# Designing a nanobody against a cyanobacterial ferredoxin

The target is a [2Fe-2S] ferredoxin from Cyanophyceae.

Target sequence: MASSYQVRLYNQAEGIDKTFEVPDATSILETAEEQGMELPYSCRQGICSTCTVKTILQGRGYANEGEVDQSEGSALSEEQIAQGYVLICIAHPLSNCVFETHKEVEVLN

Starting nanobody, numbered sequentially along the chain: DVQLQESGGGLVQAGGSLRLSCAASGSGSYYASMGWWRQAPGKEREFVARINYERIINLADSVKGRFTISIDSAENTLALQMNRLKPEDTAVYYCFAVLRREYWGQGTQVTVSS

Predicted structure:
Amino acid sequence: MASSYQVRLYNQAEGIDKTFEVPDATSILETAEEQGMELPYSCRQGICSTCTVKTILQGRGYANEGEVDQSEGSALSEEQIAQGYVLICIAHPLSNCVFETHKEVEVLN
Amino acid sequence: DVQLQESGGGLVQAGGSLRLSCAASGSGSYYASMGWWRQAPGKEREFVARINYERIINLADSVKGRFTISIDSAENTLALQMNRLKPEDTAVYYCFAVLRREYWGQGTQVTVSS
């Protein structure tokens, strides 16, 4: 049986603050586009970093935030993944998530 | 690639304490999140506790004030200190870790008798 999780995408500078349900079998980007959102992407294959977002960790009161399966992607290092960076073009939520969008610049060398 | 092994389960009387450990091995030395879920007979798995890479801790309301989660980075070991145990804490406790995907241990039984 498929689960779904709440995903909130936020970016004050871009005027983004939207929350929607993402089935655990569907990518976050694909679902956001179905909601009419325009978000950065290029390859859609997880081999580039254009669709990078970052988990917003708000401390107390949030459980399971930001947990995703992004095993289809290779553009982020293990350290970047551990720091909360996510490739939403191929990521599937494993929990309710809150992300700040437009974070490619933080993972570029 | 990541393997998780729980230990420290057992039988304890109500009001007692147990400390669970989870040893992580595999290719990665970094984890976005590590934690514990539990499953009682006839129930769905329920969240217990997690700690993320910034050391931010989340606990289920049912264990707040009684359970403490910690990581020993020198040994790459996750721990769950369980105090003032109740019969309702009886469950199989699973360690989990998240990096590119989620990884789970095999579980360790905790039984709390009255």

Every structure and outcome here reflects how a prediction model sees the interface, and none comes from a laboratory measurement.

## 1. S33N

What happens when S33 in the binder's CDR1 becomes asparagine? The mutant is a far poorer predicted binder and cannot be placed reliably on the target. The serine lies against the target's E67 and hydrogen-bonds to it. Asparagine can donate hydrogen bonds too, but its larger amide may not fit the same space. The starting design remains the parent sequence.

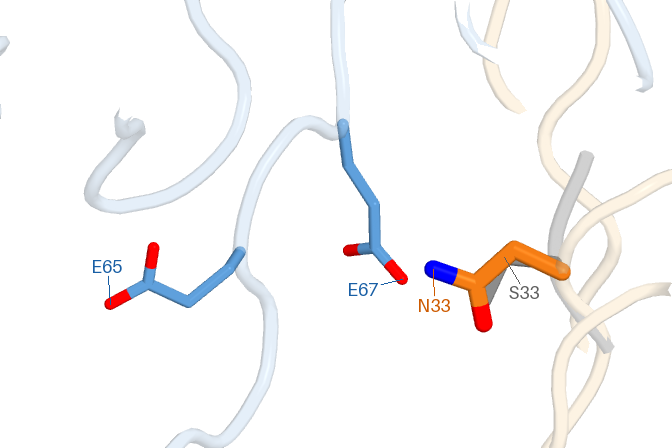
S33N, overlaid on the earlier pose near target E65 and E67, with the old side chain gray, the new one orange and target residues blue. Throughout, dashed lines are the polar contacts of just the one model drawn; the text counts only contacts that most of the models share.

## 2. N58K and R100E

How does the binder fare with lysine at CDR2 position 58 and glutamate at CDR3 position 100? The pair is expected to hurt badly and is dropped. No dependable pose remains. In the parent sequence, N58 hydrogen-bonds to the backbone of target G59. R100 pairs its backbone with target Q70 and S71, rests on S71 and I81, and hydrogen-bonds to the backbone of G73 and L76. Reversing such a well-connected charge on an acidic target is a plausible cause, though N58K may contribute.

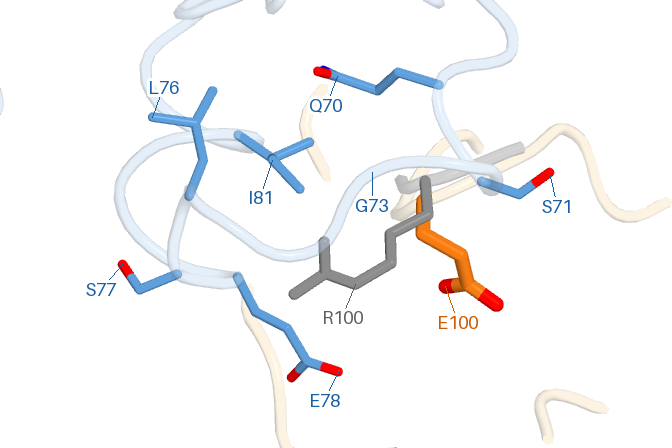
R100E, overlaid on the earlier pose near target Q70, S71, G73, L76 and I81.

## 3. Y30L, Y53F and L99Y

What follows from changing a bulky residue in each CDR? This mutant comes out far behind in the prediction, with no settled pose, and is discarded. All three original residues lie on a short target helix: Y30 against E78 and E79, Y53 against A82 and Q83, and L99 against E78 and I81. Reshaping them together may spoil the fit, but no single mutation can be blamed.

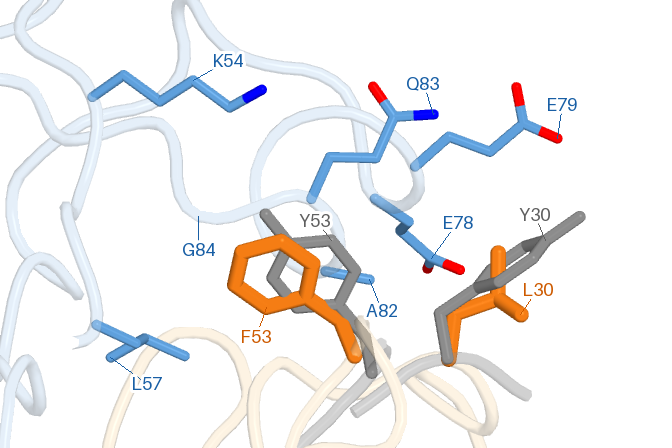
Y53F and Y30L, with target L57, E78, E79, A82 and Q83.

## 4. E102R

What does swapping acid for base do at CDR3 position 102? It is expected to enhance affinity, and the mutant becomes the parent sequence. The glutamate only rests against target L94. Arginine keeps that contact, hydrogen-bonds to the L94 backbone and forms a salt bridge with target E67. A likely repulsion between acids gives way to an attraction.

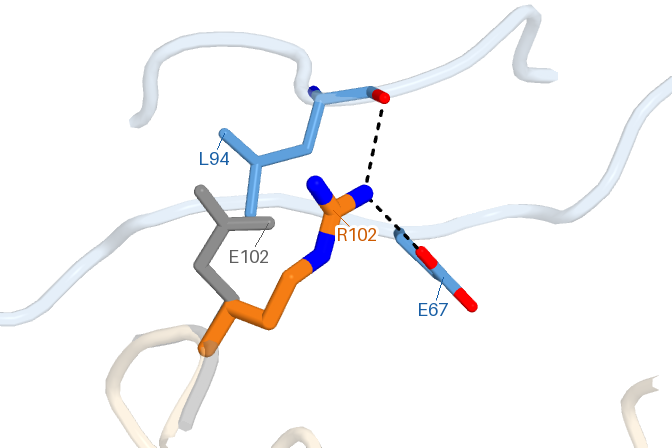
E102R, with target E67 and L94.

## 5. F96Y

Does a hydroxyl on F96, at the base of CDR3, make a difference? The mutant is a better predicted binder, and Y96 is carried forward. Phenylalanine sits against target E67 but offers its carboxylate no hydrogen bond. Tyrosine keeps the ring contact and supplies one. The binder's R102 meanwhile loses its salt bridge and its bond to the L94 backbone, so the design can improve without them.

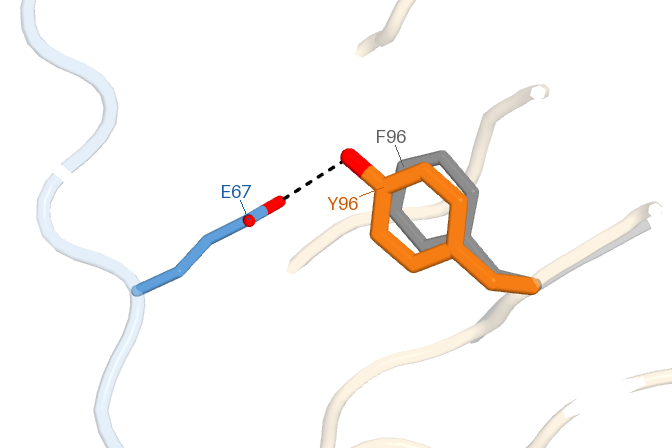
F96Y, with target E67.

## 6. S33L, R50K and I57L

How do leucine at CDR1 position 33 and two conservative CDR2 swaps play out? Together they are expected to reduce affinity, so the parent sequence stands. L33 still touches target E67 but cannot make serine's hydrogen bond. K50 retains arginine's salt bridge to E67 and adds a bond to the backbone of target E65. The binder's L57 only grazes target G59, where isoleucine had no stable contact. The missing serine bond is a reasonable suspect, though it is not tested alone.

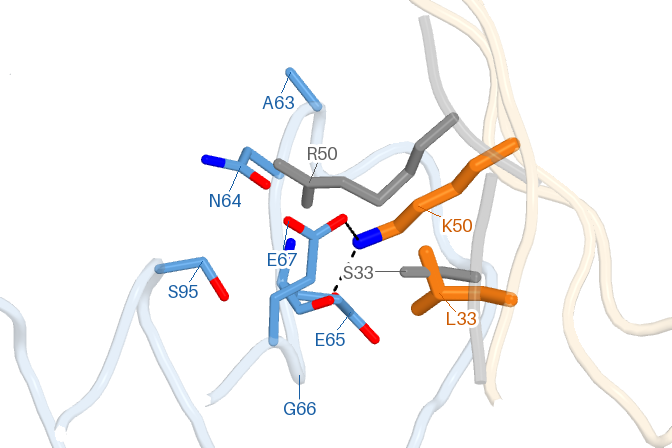
R50K and S33L, with target N64, E65, G66 and E67.

## 7. A32Y and N52D

What about a large ring at CDR1 position 32, with an acid at CDR2 position 52? The combination comes out ahead in the prediction, and both mutations enter the parent sequence. Alanine scarcely reaches target I81 and A82. Tyrosine nestles among target T55, G66, E67, A82 and G84 and hydrogen-bonds to the backbone of E65 and G66. Position 52 only brushes target L57, before and after. The contacts suggest that tyrosine fills unused space, although the two mutations are not separated here.

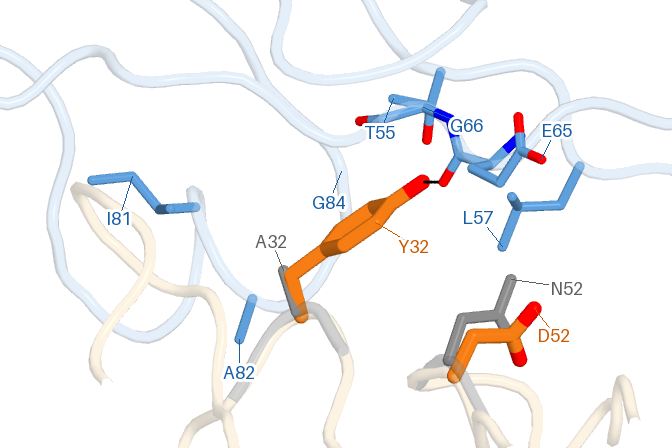
A32Y and N52D, with target T55, L57, E65, G66, A82 and G84.

## 8. Y53F

How much does the hydroxyl of Y53 in CDR2 matter? Removing it leaves predicted binding about level, and the parent sequence keeps tyrosine. Phenylalanine gives up hydrogen bonds to target T55 and the Q83 backbone but still lies against L57, A82, Q83 and G84. In this background, the ring's packing appears to matter more than the polar bonds.

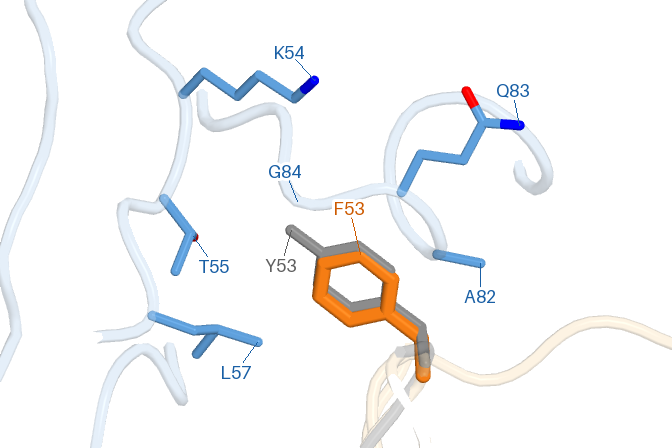
Y53F, with target T55, L57, A82, Q83 and G84.

## 9. G28K, Y31M and D52N

What comes of two CDR1 mutations and a return to asparagine at position 52? The set is expected to help and is adopted as the parent sequence. Direct contacts explain little: old and new residues alike only skim the target, position 28 at E78, 31 at A82 and 52 at L57. Elsewhere, the binder's S29 settles against E78 while Y30 leaves E79. Adding a base and removing an acid may suit this negatively charged target, but credit cannot be divided.

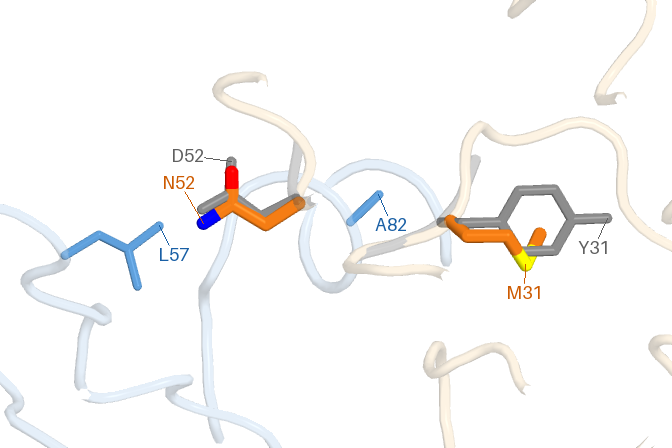
D52N and Y31M, with target L57 and A82.

## 10. S29T, R50Y and Y53A

Where does the design land with threonine at CDR1 position 29 and the CDR2 mutations R50Y and Y53A? It falls far behind in the prediction, with no trustworthy pose, and is set aside. In the parent sequence, S29 touches target E78 and R50 lies along target E65. Y53A removes the ring that covers target L57, Q83 and G84, while R50Y removes a positive charge beside an acid. Either could be costly, and S29T cannot be cleared.

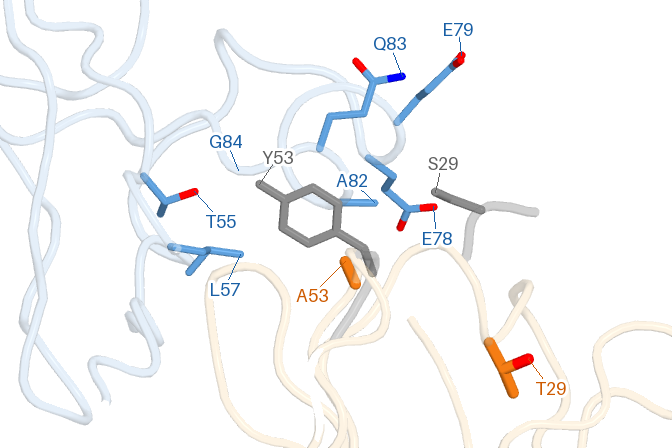
Y53A and S29T, overlaid on the earlier pose near target T55, L57, E78, Q83 and G84.

## 11. R101Y

What if tyrosine takes the place of R101 in CDR3? The mutant is a poorer predicted binder, so arginine stays. Tyrosine keeps the contact with target S71 and adds one with D69, while the neighboring binder residue R100 loses its packing against S71. That shift, or the loss of positive charge near an aspartate, may outweigh the added contact.

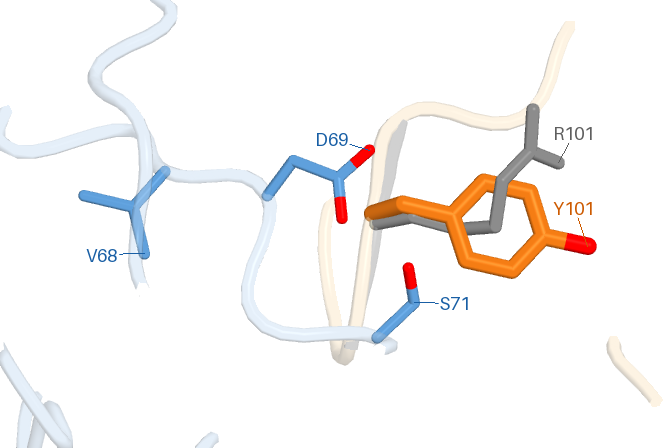
R101Y, with target V68, D69 and S71.

## 12. S27Q, Y30L and E54K

How does the prediction respond to two CDR1 swaps and a charge reversal in CDR2? They are expected to hurt and are not kept. S27 hydrogen-bonds to target E78, whereas glutamine hardly reaches it, and the binder's S29 loses touch with E78 too. Position 30 stays marginal near target A82, and K54 rests on target L57 as glutamate does. A looser hold on E78 is a plausible cause. Added positive charge evidently does not guarantee a gain.

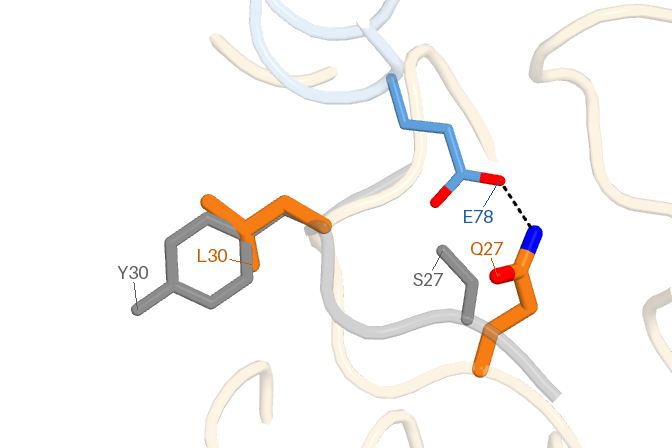
Y30L and S27Q, with target E78.

## 13. R50S, Y53S and R101N

What is the effect of small polar residues at CDR2 positions 50 and 53 and CDR3 position 101? They are expected to reduce affinity sharply, and the parent sequence is retained. The mutant finds no convincing pose. It lacks the arginines that lie against target E65 and S71, as well as the ring over L57, Q83 and G84. Lost charge and lost packing could both contribute.

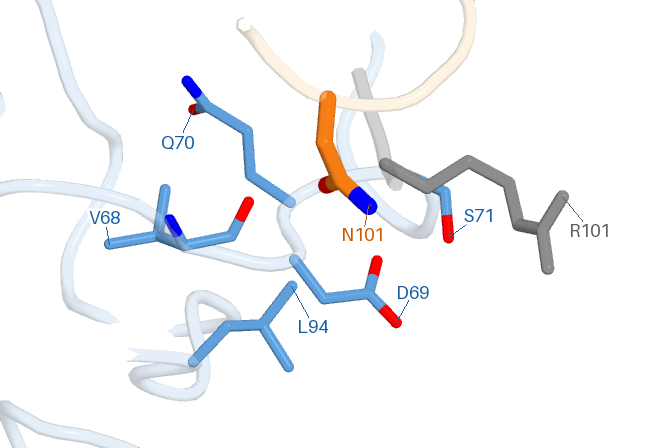
R101N, with target V68, D69, Q70, S71 and L94.

## 14. E54S

What does shortening E54 in CDR2 to serine do? Predicted affinity is essentially unchanged, and glutamate stays. Serine largely gives up the contact with target L57, while the binder's R50 gains one with target E67 and its N58 bonds to the backbone of target G61. Either the L57 contact is worth little here or these adjustments offset its loss.

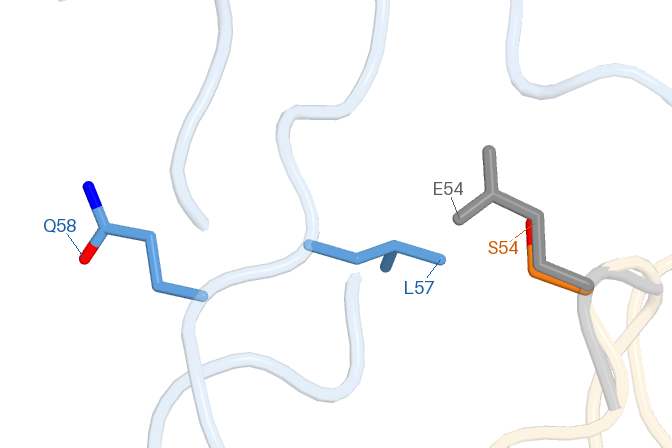
E54S, with target L57 and Q58.

## 15. K28Q

And glutamine in place of K28 in CDR1? The mutant comes out about even in the prediction, so the parent sequence is unchanged. Lysine only brushes target E78, while Q28 hydrogen-bonds to it through the binder's backbone, which needs no particular side chain. A positive charge at this position seems dispensable.

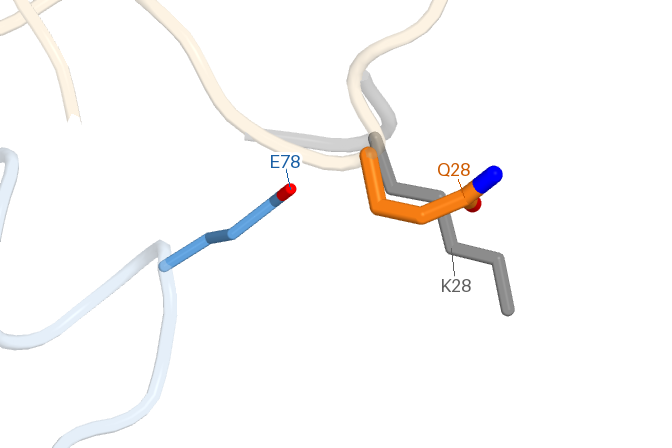
K28Q, with target E78.

## 16. E54L

How does a hydrophobic residue fare at CDR2 position 54? Leucine is expected neither to help nor to hurt, and it is not adopted. It lies against target L57 just as glutamate does. Pairing two leucines is chemically sensible, but with serine also tolerated, this position seems to contribute little.

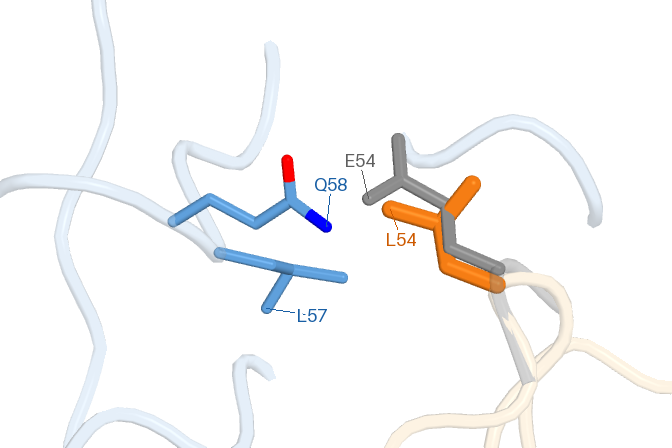
E54L, with target L57 and Q58.

## 17. R102I

What happens with isoleucine at CDR3 position 102? The mutant is a much poorer predicted binder, and R102 stays. Arginine rests on target L94, which the shorter, branched isoleucine scarcely reaches. The binder's Y96 also loses its packing against E67, and S27 and S29 lose their contacts with E78. Arginine shows no steady salt bridge in this parent sequence, so its value may lie in reach and general attraction to the acidic surface.

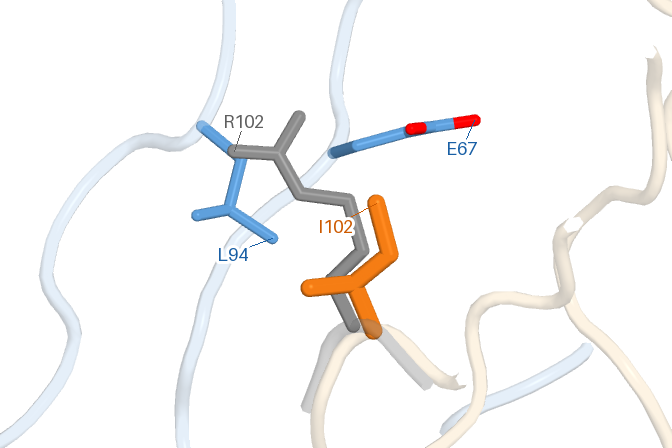
R102I, with target E67 and L94.

## 18. R50H

What does histidine do in place of R50 in CDR2? It is expected to hurt severely, leaving no reliable pose, and is rejected. Arginine lies along target E65, close to E67. Histidine is shorter and mostly neutral, so it probably cannot serve this acidic patch. That reading fits the other mutants at this position: those with tyrosine or serine lose the pose, while the one with lysine keeps it despite coming out behind. Only histidine is tested alone.

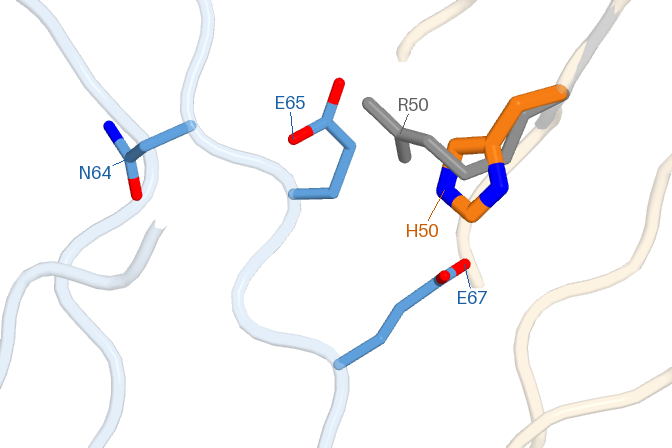
R50H, overlaid on the earlier pose near target N64, E65 and E67.

## The resulting design

The best design is mutant 9, which carries G28K, Y31M, A32Y, F96Y and E102R. It is a far better predicted binder than the starting nanobody, and its interface is modelled with confidence.

Final sequence: DVQLQESGGGLVQAGGSLRLSCAASGSKSYMYSMGWWRQAPGKEREFVARINYERIINLADSVKGRFTISIDSAENTLALQMNRLKPEDTAVYYCYAVLRRRYWGQGTQVTVSS

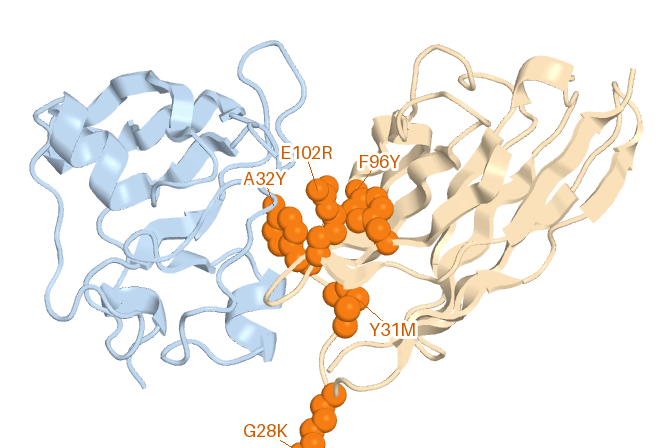
The final complex, with the target pale blue, the binder pale orange and side chains that differ from the start shown as orange spheres.

## What this target wants from a binder

The predictions favor hydroxyl donors around target E67, supplied by the binder's small S33 and aromatic Y96. They favor tyrosine at binder position 32, reaching the backbone of target E65 and G66, and an aromatic ring at 53 over target L57, Q83 and G84, where the hydroxyl is optional.

Long, positive side chains are favored at binder positions 50, 101 and 102, and probably at 100, which holds the target loop from Q70 to L76. Along the target helix, the best design keeps serines at 27 and 29 beside E78 and leucine at 99 against I81 and A82, though none is tested alone. Binder positions 28 and 54 appear tolerant.

The predictions argue against enlarging S33, replacing the arginines at 50, 101 and 102 with neutral residues, or putting an acid at 102. Reversing the charge of R100 and removing the ring at 53 also look risky, although that evidence comes only from combined mutations.